Client: The target is a DUF1876 domain-containing protein from Actinomycetes, possibly a single domain of it: MEHETRWTVDIDIHEYDDRTRAEARLSTGAGTERTGTGTARKHPHDANVPAIGDELAVARAMADLSHQLIEATAADIEAVTRRPAHLTE

The starting binder is a nanobody: DVQLVESGGGLVQPGGSLRLSCAASGFTFSLYTMGWFRQAPGKEREFIGAINWIDGNTYYAISERGRFTISRDNSKNTLYLQMNSLRPEDTAVYYCAASDYYFFGYFSPSDYDYWGQGTLVTVSS

The two are predicted to dock like this:
Amino acid sequence: MEHETRWTVDIDIHEYDDRTRAEARLSTGAGTERTGTGTARKHPHDANVPAIGDELAVARAMADLSHQLIEATAADIEAVTRRPAHLTE
Amino acid sequence: DVQLVESGGGLVQPGGSLRLSCAASGFTFSLYTMGWFRQAPGKEREFIGAINWIDGNTYYAISERGRFTISRDNSKNTLYLQMNSLRPEDTAVYYCAASDYYFFGYFSPSDYDYWGQGTLVTVSS
Repeated sequence: MEHETRWTVDIDIHEYDDRTRAEARLSTGAGTERTGTGTARKHPHDANVPAIGDELAVARAMADLSHQLIEATAADIEAVTRRPAHLTE
Repeated sequence: DVQLVESGGGLVQPGGSLRLSCAASGFTFSLYTMGWFRQAPGKEREFIGAINWIDGNTYYAISERGRFTISRDNSKNTLYLQMNSLRPEDTAVYYCAASDYYFFGYFSPSDYDYWGQGTLVTVSS
């Protein structure tokens, strides 16, 4: 029998006059939540193309979330591999 | 947390060369325009140059023409500043910075959102 687990990522985008902020919230079903964030600034002289801000902010938020998962994985592996390899007598 | 840590500063003789490094963590380095600034005692932070995240093009302050080279290694999350033909006037604290801007970081400190603590470069006999 296969074992299956579902995680969800909700992305909220907030557009301001000079920047876009995105939050990517991961829910793992075990009650763990992680949030990646990203910001994209529009310079006053740049063209106003909201899609660019949304895309970049979301990309940065998702990259941040991915980085957090990698850090968590490294920490969990370290905790396992550092435990004494000891058989009880 | 976004962290930028400069290193490689020190004492160097006039005419010498020095390579500064900026180690980045807590963000996806390849998605950001990076810049170098410096601040001499009693002066405002001065733009040295920047490297664009999209195409890797570099832009330099006119005063630094030909002496300094900015590069980045995205696989090591590191920004570099190669400084040649150093002069006593180059004595300053050197800062790396990252910008949230879409296209191009501008030459003003206000255009950069994240800053390192700086590394001191002293050019003296």

Where does it sit?

Consultant: All structures and binding effects here are predictions, not measurements. The nanobody's CDR3 loop lies along the target strand from Thr39 to Arg41 and the loop from Lys42 to Asp46, reaching helical Ile52, Gly53 and Leu56. CDR1 meets target Arg60 and Ala63, while CDR2 touches Leu56. Numbering is sequential along each chain, not an antibody scheme, and replacements are always in the binder.

Client: What does Leu31→Glu do?

Consultant: Leu31, in CDR1, rests against target Arg60 and hydrogen-bonds to it through the backbone. Predicted binding is reduced relative to the start, our running best. No reliable pose emerges. Glutamate could pair with arginine, but leucine's nonpolar packing may matter more.

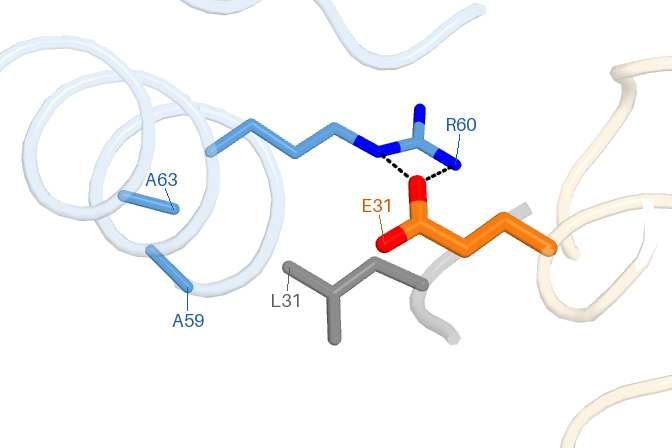
Leu31→Glu near target Ala59, Arg60 and Ala63, with the old side chain gray, the new one orange and target residues blue. The close-ups each come from a single predicted structure, whose polar contacts are dashed; the description keeps to bonds found in a majority of the models.

Client: And Tyr101→Trp?

Consultant: Tyr101, in CDR3, hydrogen-bonds to target Arg41 and lies against Arg41, Lys42 and His43. This mutant has reduced predicted binding and cannot be placed with confidence. Perhaps the broad double ring fits poorly.

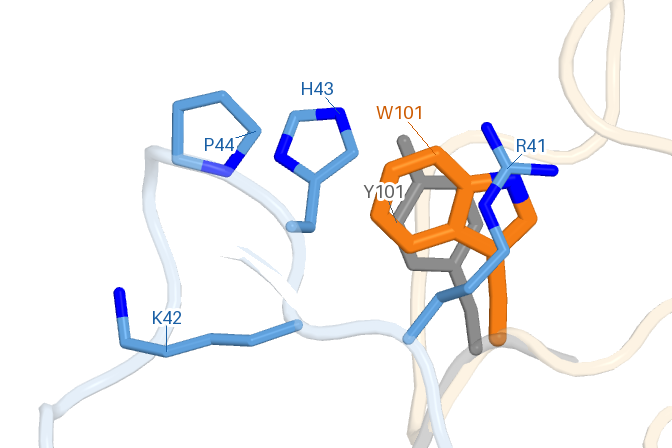
Tyr101→Trp beside target Arg41, Lys42, His43 and Pro44.

Client: What about Tyr102→Leu with Asp111→Tyr?

Consultant: Both are in CDR3. Tyr102 pairs its backbone with target Arg41 and touches Arg41, Lys42, Ile52, Gly53 and Leu56; Asp111 grazes Arg41 and His43. Together the replacements reduce predicted binding. The pose is uncertain, and neither can be blamed alone.

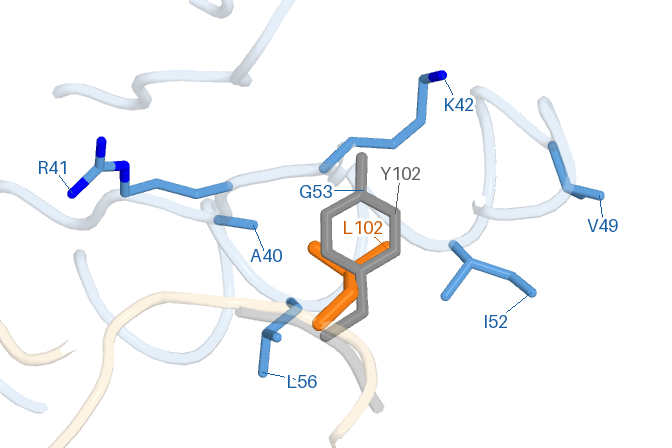
Tyr102→Leu among target Arg41, Lys42, Ile52 and Leu56.

Client: How does Tyr101→Gln fare?

Consultant: It removes the ring lying along target Arg41 to His43. Predicted binding is reduced, with no dependable pose. Glutamine can hydrogen-bond, so that ability alone seems insufficient here.

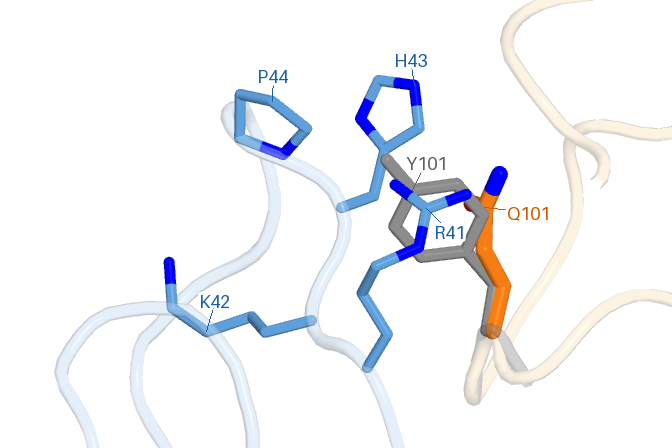
Tyr101→Gln with target Arg41 through Pro44.

Client: And Tyr101→Asn?

Consultant: A shorter amide takes over from the same tyrosine against target Arg41 to His43. Again predicted binding is reduced and the placement unclear. Asparagine probably covers too little of that surface.

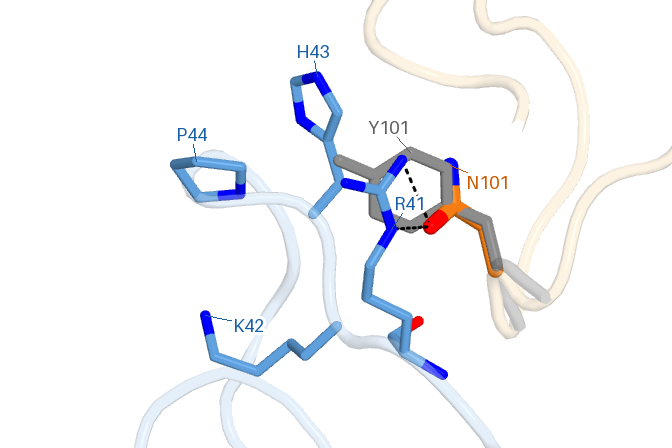
Tyr101→Asn alongside target Arg41, Lys42 and His43.

Client: What happens with Tyr102→Leu and Tyr106→Leu?

Consultant: Tyr102 sits between the target's strand and helix, while Tyr106, also in CDR3, leans on target His43. The pair shows reduced predicted binding. With no trustworthy pose, contacts cannot explain why.

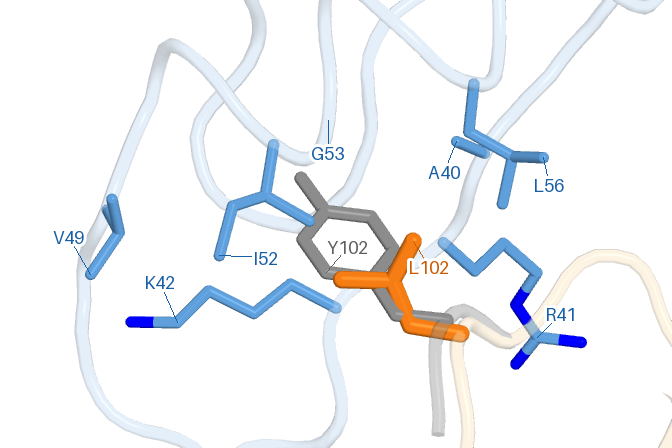
Tyr102→Leu near target Ala40, Arg41, Ile52 and Leu56.

Client: And Tyr102→Phe with Tyr106→Leu?

Consultant: The ring against target Ile52 and Leu56 loses only its hydroxyl, and the ring on His43 goes. Predicted binding is reduced, and the pose unresolved. Leu106 is common to this mutant and the previous one, making it a suspect, though it is not isolated.

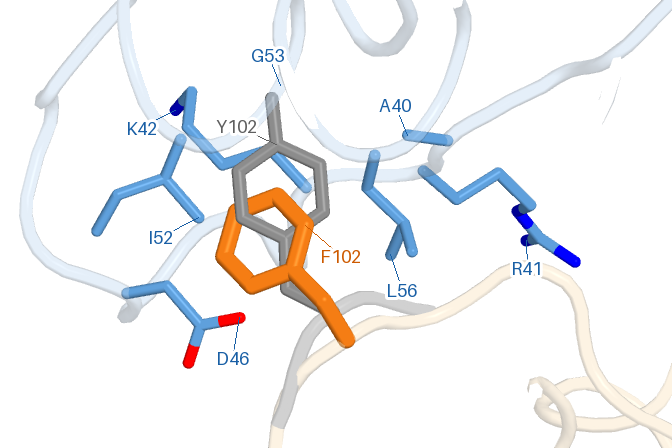
Tyr102→Phe among target Lys42, Asp46, Ile52 and Leu56.

Client: What about Tyr32→Trp?

Consultant: Tyr32, in CDR1, presses against target Arg60. The replacement reduces predicted binding and leaves no convincing pose. Tryptophan often stacks well on arginine, but may be too bulky here.

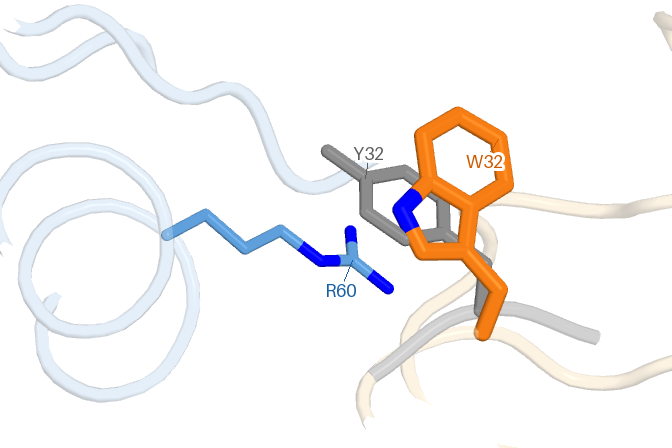
Tyr32→Trp beside target Arg60.

Client: How about Tyr101→Phe with Tyr102→Met?

Consultant: These tyrosines cover target Arg41 to His43 and reach the helix. Predicted binding is essentially unchanged, so the start remains the running best. Phe101 keeps the packing without the hydrogen bond, suggesting the hydroxyl is dispensable. Met102 retains the backbone pairing and touches target Ala40, Lys42, Ile52 and Leu56, so a ring seems unnecessary there.

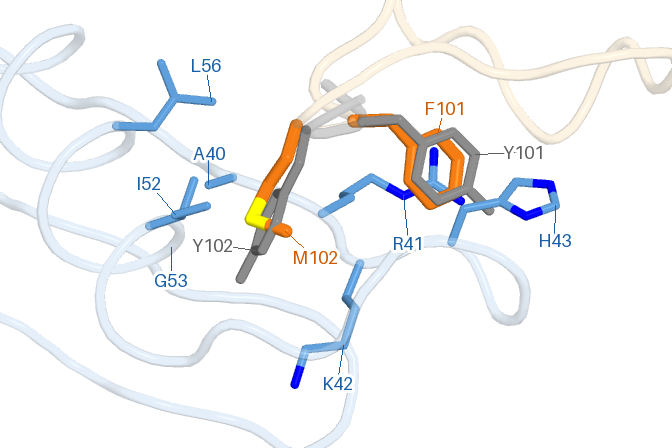
Tyr101→Phe and Tyr102→Met with target Ala40 through His43, Ile52 and Leu56.

Client: And Asp100→Met with Tyr101→Ser?

Consultant: Asp100, in CDR3, touches target Thr39 and Arg41, and its backbone hydrogen-bonds to Arg60 and to Arg41's backbone. Tyr101 spans Arg41 to His43. Predicted binding is reduced, without a reliable pose. Losing either the negative charge near the arginines or the ring's packing could be responsible.

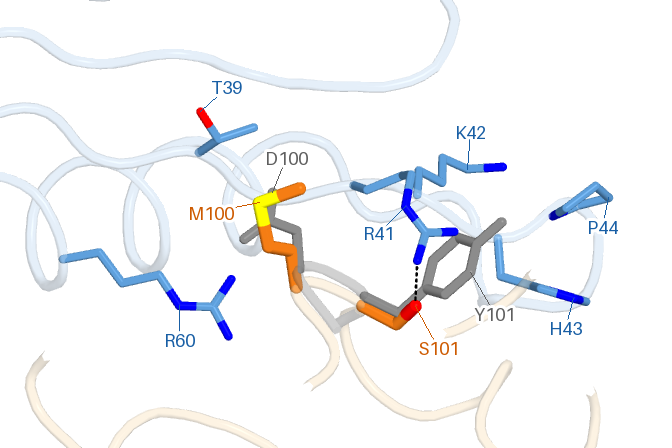
Asp100→Met and Tyr101→Ser near target Thr39, Arg41, His43 and Arg60.

Client: What do Ser99→Asp and Asp111→Gln do?

Consultant: These CDR3 residues only brush the target, Ser99 at Arg60 and Asp111 at Arg41 and His43. Predicted binding is reduced, and the mutant has no clear placement. Such faint contacts explain little; the loop's shape might be affected.

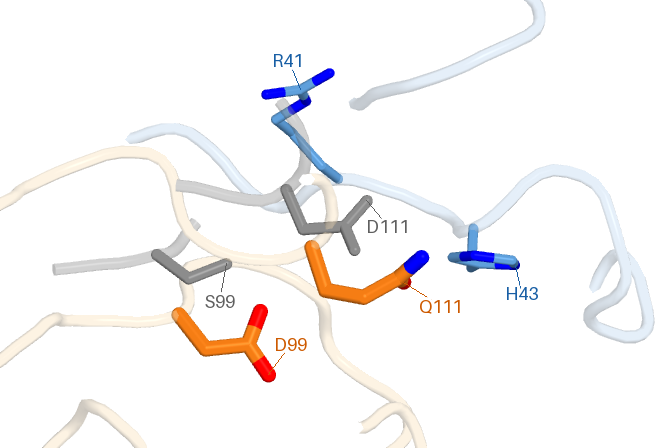
Ser99→Asp and Asp111→Gln with target Arg41 and His43.

Client: What about Asp100→Glu with Phe104→Lys?

Consultant: Asp100 contacts target Thr39, Arg41 and Arg60, whereas Phe104, in CDR3, has no consistent partner. This leaves predicted binding about unchanged, and neither replacement is kept. Glu100 preserves the contacts and Lys104 reaches target His43, but binder Asp113 stops packing against Arg41. Gain and loss may cancel.

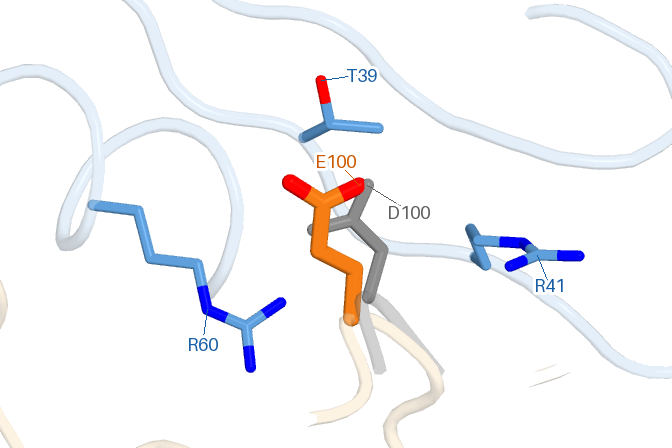
Asp100→Glu beside target Thr39, Arg41 and Arg60.

Client: And Tyr32→Leu with Tyr106→His?

Consultant: The rings rest on target Arg60 and His43, respectively. Predicted binding is roughly unchanged, so the running best stands. Leu32 only skims Arg60 and His106 makes no lasting contact, which suggests neither tyrosine is indispensable.

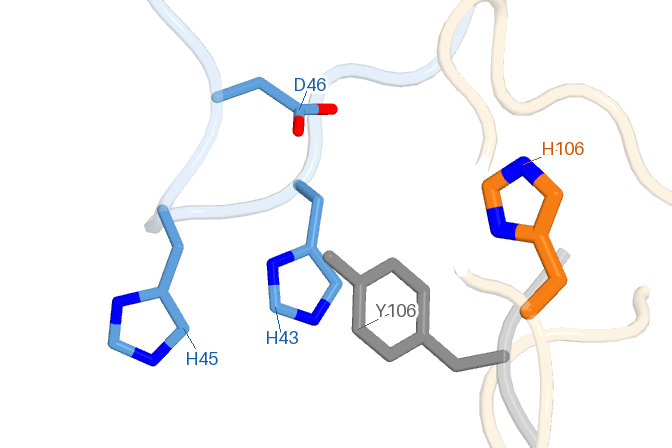
Tyr106→His near target His43, His45 and Asp46.

Client: What does Tyr102→Ile do?

Consultant: Tyr102 lies between target Arg41 and Lys42 and the helix at Ile52, Gly53 and Leu56. Predicted binding is improved, making this the running best. Ile102 keeps the backbone pairing and nestles against Ala40, Arg41, Ile52 and Leu56, while binder Asp100 gains a salt bridge to target Arg60. Isoleucine is nonpolar and its β-branching favors an extended backbone, which plausibly suits both the hydrophobic patch and the strand pairing.

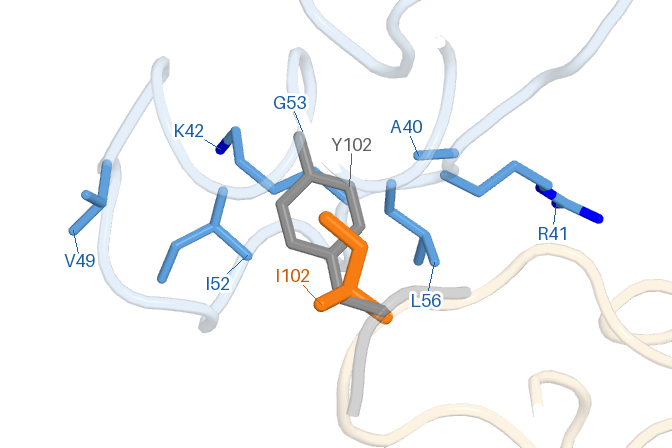
Tyr102→Ile among target Ala40, Arg41, Ile52 and Leu56.

Client: On that background, what about Asp100→Glu with Tyr101→Arg?

Consultant: Asp100 holds the target strand and that salt bridge; Tyr101 hydrogen-bonds to Arg41 and extends to His43. The pair improves predicted binding, and both join the running best. Glu100 keeps its packing and backbone bonds but lacks the salt bridge. Arg101 lies against target Arg41 and His43 and hydrogen-bonds to Lys42's backbone. Binder Phe104 now meets target His43 and His45, and Ile102 trades target Ile52 for Lys42. A better grip on the target loop may outweigh the like charges of Arg101 and Arg41, though neither replacement earns sole credit.

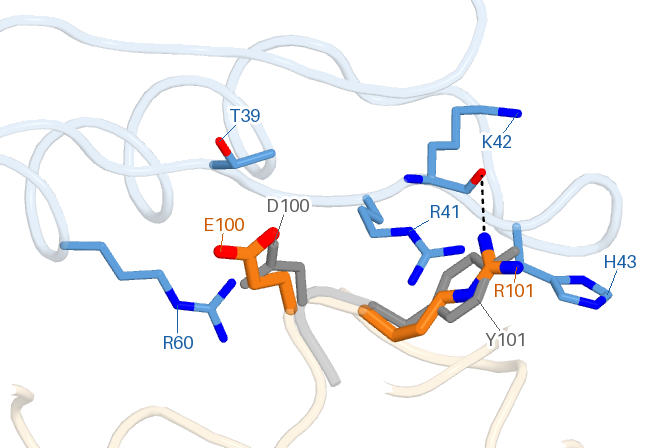
Asp100→Glu and Tyr101→Arg with target Thr39, Arg41, Lys42, His43 and Arg60.

Client: And Ile102→Pro?

Consultant: Ile102 touches target Ala40, Arg41 and Lys42, pairing backbones with Arg41. Predicted binding is greatly reduced, with no credible pose. Proline lacks an amide hydrogen and constrains the chain, so it probably disrupts that pairing.

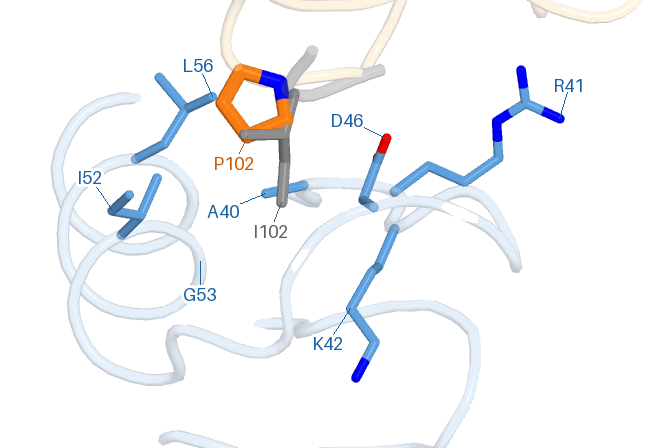
Ile102→Pro near target Ala40, Arg41, Lys42 and Leu56.

Client: How do Ile54→Leu and Phe103→Tyr fare?

Consultant: Ile54, in CDR2, has no persistent target contact; Phe103, in CDR3, rests on target Asp46 and Ile52. Predicted binding is improved, and both are carried forward. Leu54 still has no steady partner and Tyr103 merely grazes Asp46, so their own contacts do not explain it. Binder Leu31 and Ile102 regain packing on target Arg60 and Leu56, respectively, perhaps through a subtle reseating.

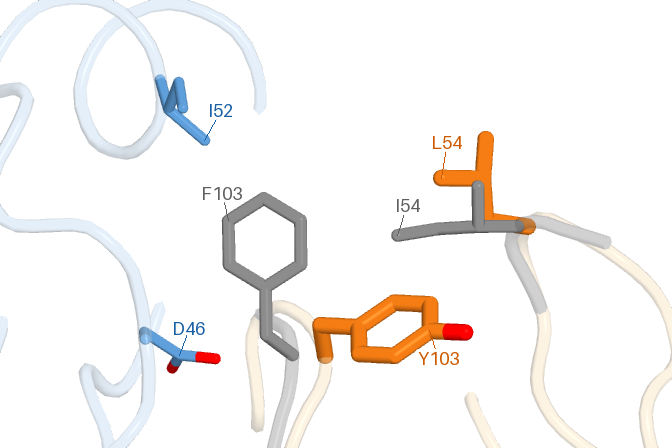
Ile54→Leu and Phe103→Tyr, with target Asp46 and Ile52.

Client: What about Tyr32→Ala with Asp111→Ser?

Consultant: Tyr32 leans on target Arg60, and Asp111 now has a backbone hydrogen bond with target Arg41. Predicted binding is sharply reduced and the pose uncertain. Alanine may be too small where leucine was tolerated, or Asp111 may support the loop; the effects cannot be separated.

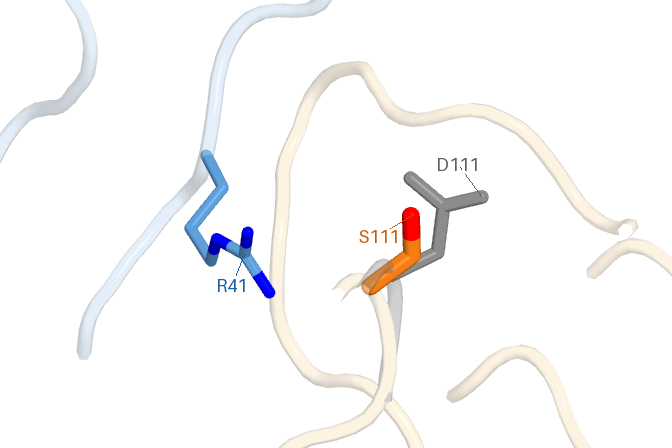
Asp111→Ser near target Arg41, with the mutant laid onto the earlier design's pose.

Client: And Ile102→Trp with Tyr103→Arg?

Consultant: Ile102 fits against target Ala40, Arg41, Lys42 and Leu56, while Tyr103 brushes Asp46. This mutant's predicted binding is greatly reduced. Trp102 keeps the backbone bond and touches Lys42, Asp46, Ile52 and Leu56, but no longer packs against Ala40 or Arg41; Arg103 hardly reaches Asp46. Excess bulk beside the strand, or added positive charge near a basic surface, could contribute.

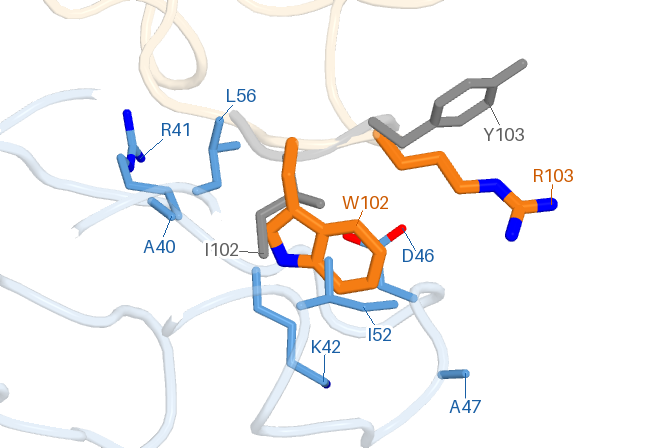
Ile102→Trp and Tyr103→Arg among target Arg41, Lys42, Asp46, Ile52 and Leu56.

Client: Which design is best overall?

Consultant: The one carrying Ile54→Leu, Asp100→Glu, Tyr101→Arg, Tyr102→Ile and Phe103→Tyr. Its predicted binding is greatly improved over the start, and its interface is modelled confidently.

Its sequence is: DVQLVESGGGLVQPGGSLRLSCAASGFTFSLYTMGWFRQAPGKEREFIGAINWLDGNTYYAISERGRFTISRDNSKNTLYLQMNSLRPEDTAVYYCAASERIYFGYFSPSDYDYWGQGTLVTVSS

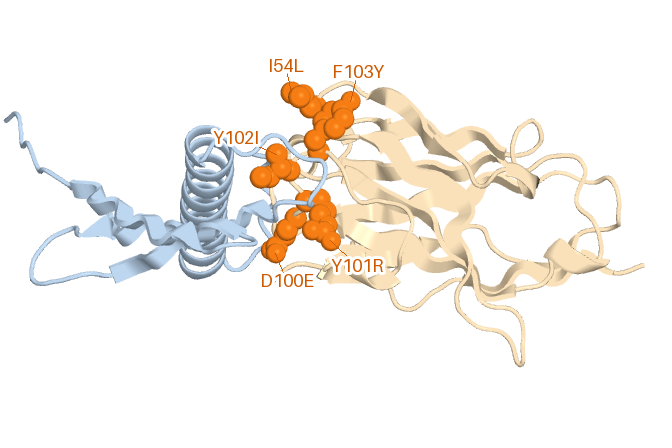
The final complex, with the target pale blue, the binder pale orange and side chains that differ from the start as orange spheres.

Client: What does this target want from a binder?

Consultant: The predictions favor a CDR3 built around target Arg41, with backbone pairing from binder positions 100 and 102, backbone hydrogen bonds from Ser110 and Asp111, and a salt bridge from Asp113. The clearest preference is for compact, nonpolar isoleucine at 102, against target Ala40 and Leu56. They also favor glutamate at 100 together with arginine at 101, where tyrosine or phenylalanine can otherwise serve, and Leu54 together with Tyr103. Around that core, binder Phe104 covers target His43, His45 and Asp46, binder Trp53 meets Leu56, and binder Leu31 and Tyr32 pack against Arg60.

They disfavor proline at 102, tryptophan or amide side chains at 101, glutamate at 31 and tryptophan at 32. Paired replacements also caution, less directly, against tryptophan at 102, leucine at 106 and removing Asp111. Charge matching alone is a poor guide at this basic site; backbone pairing and side-chain fit appear to count for more.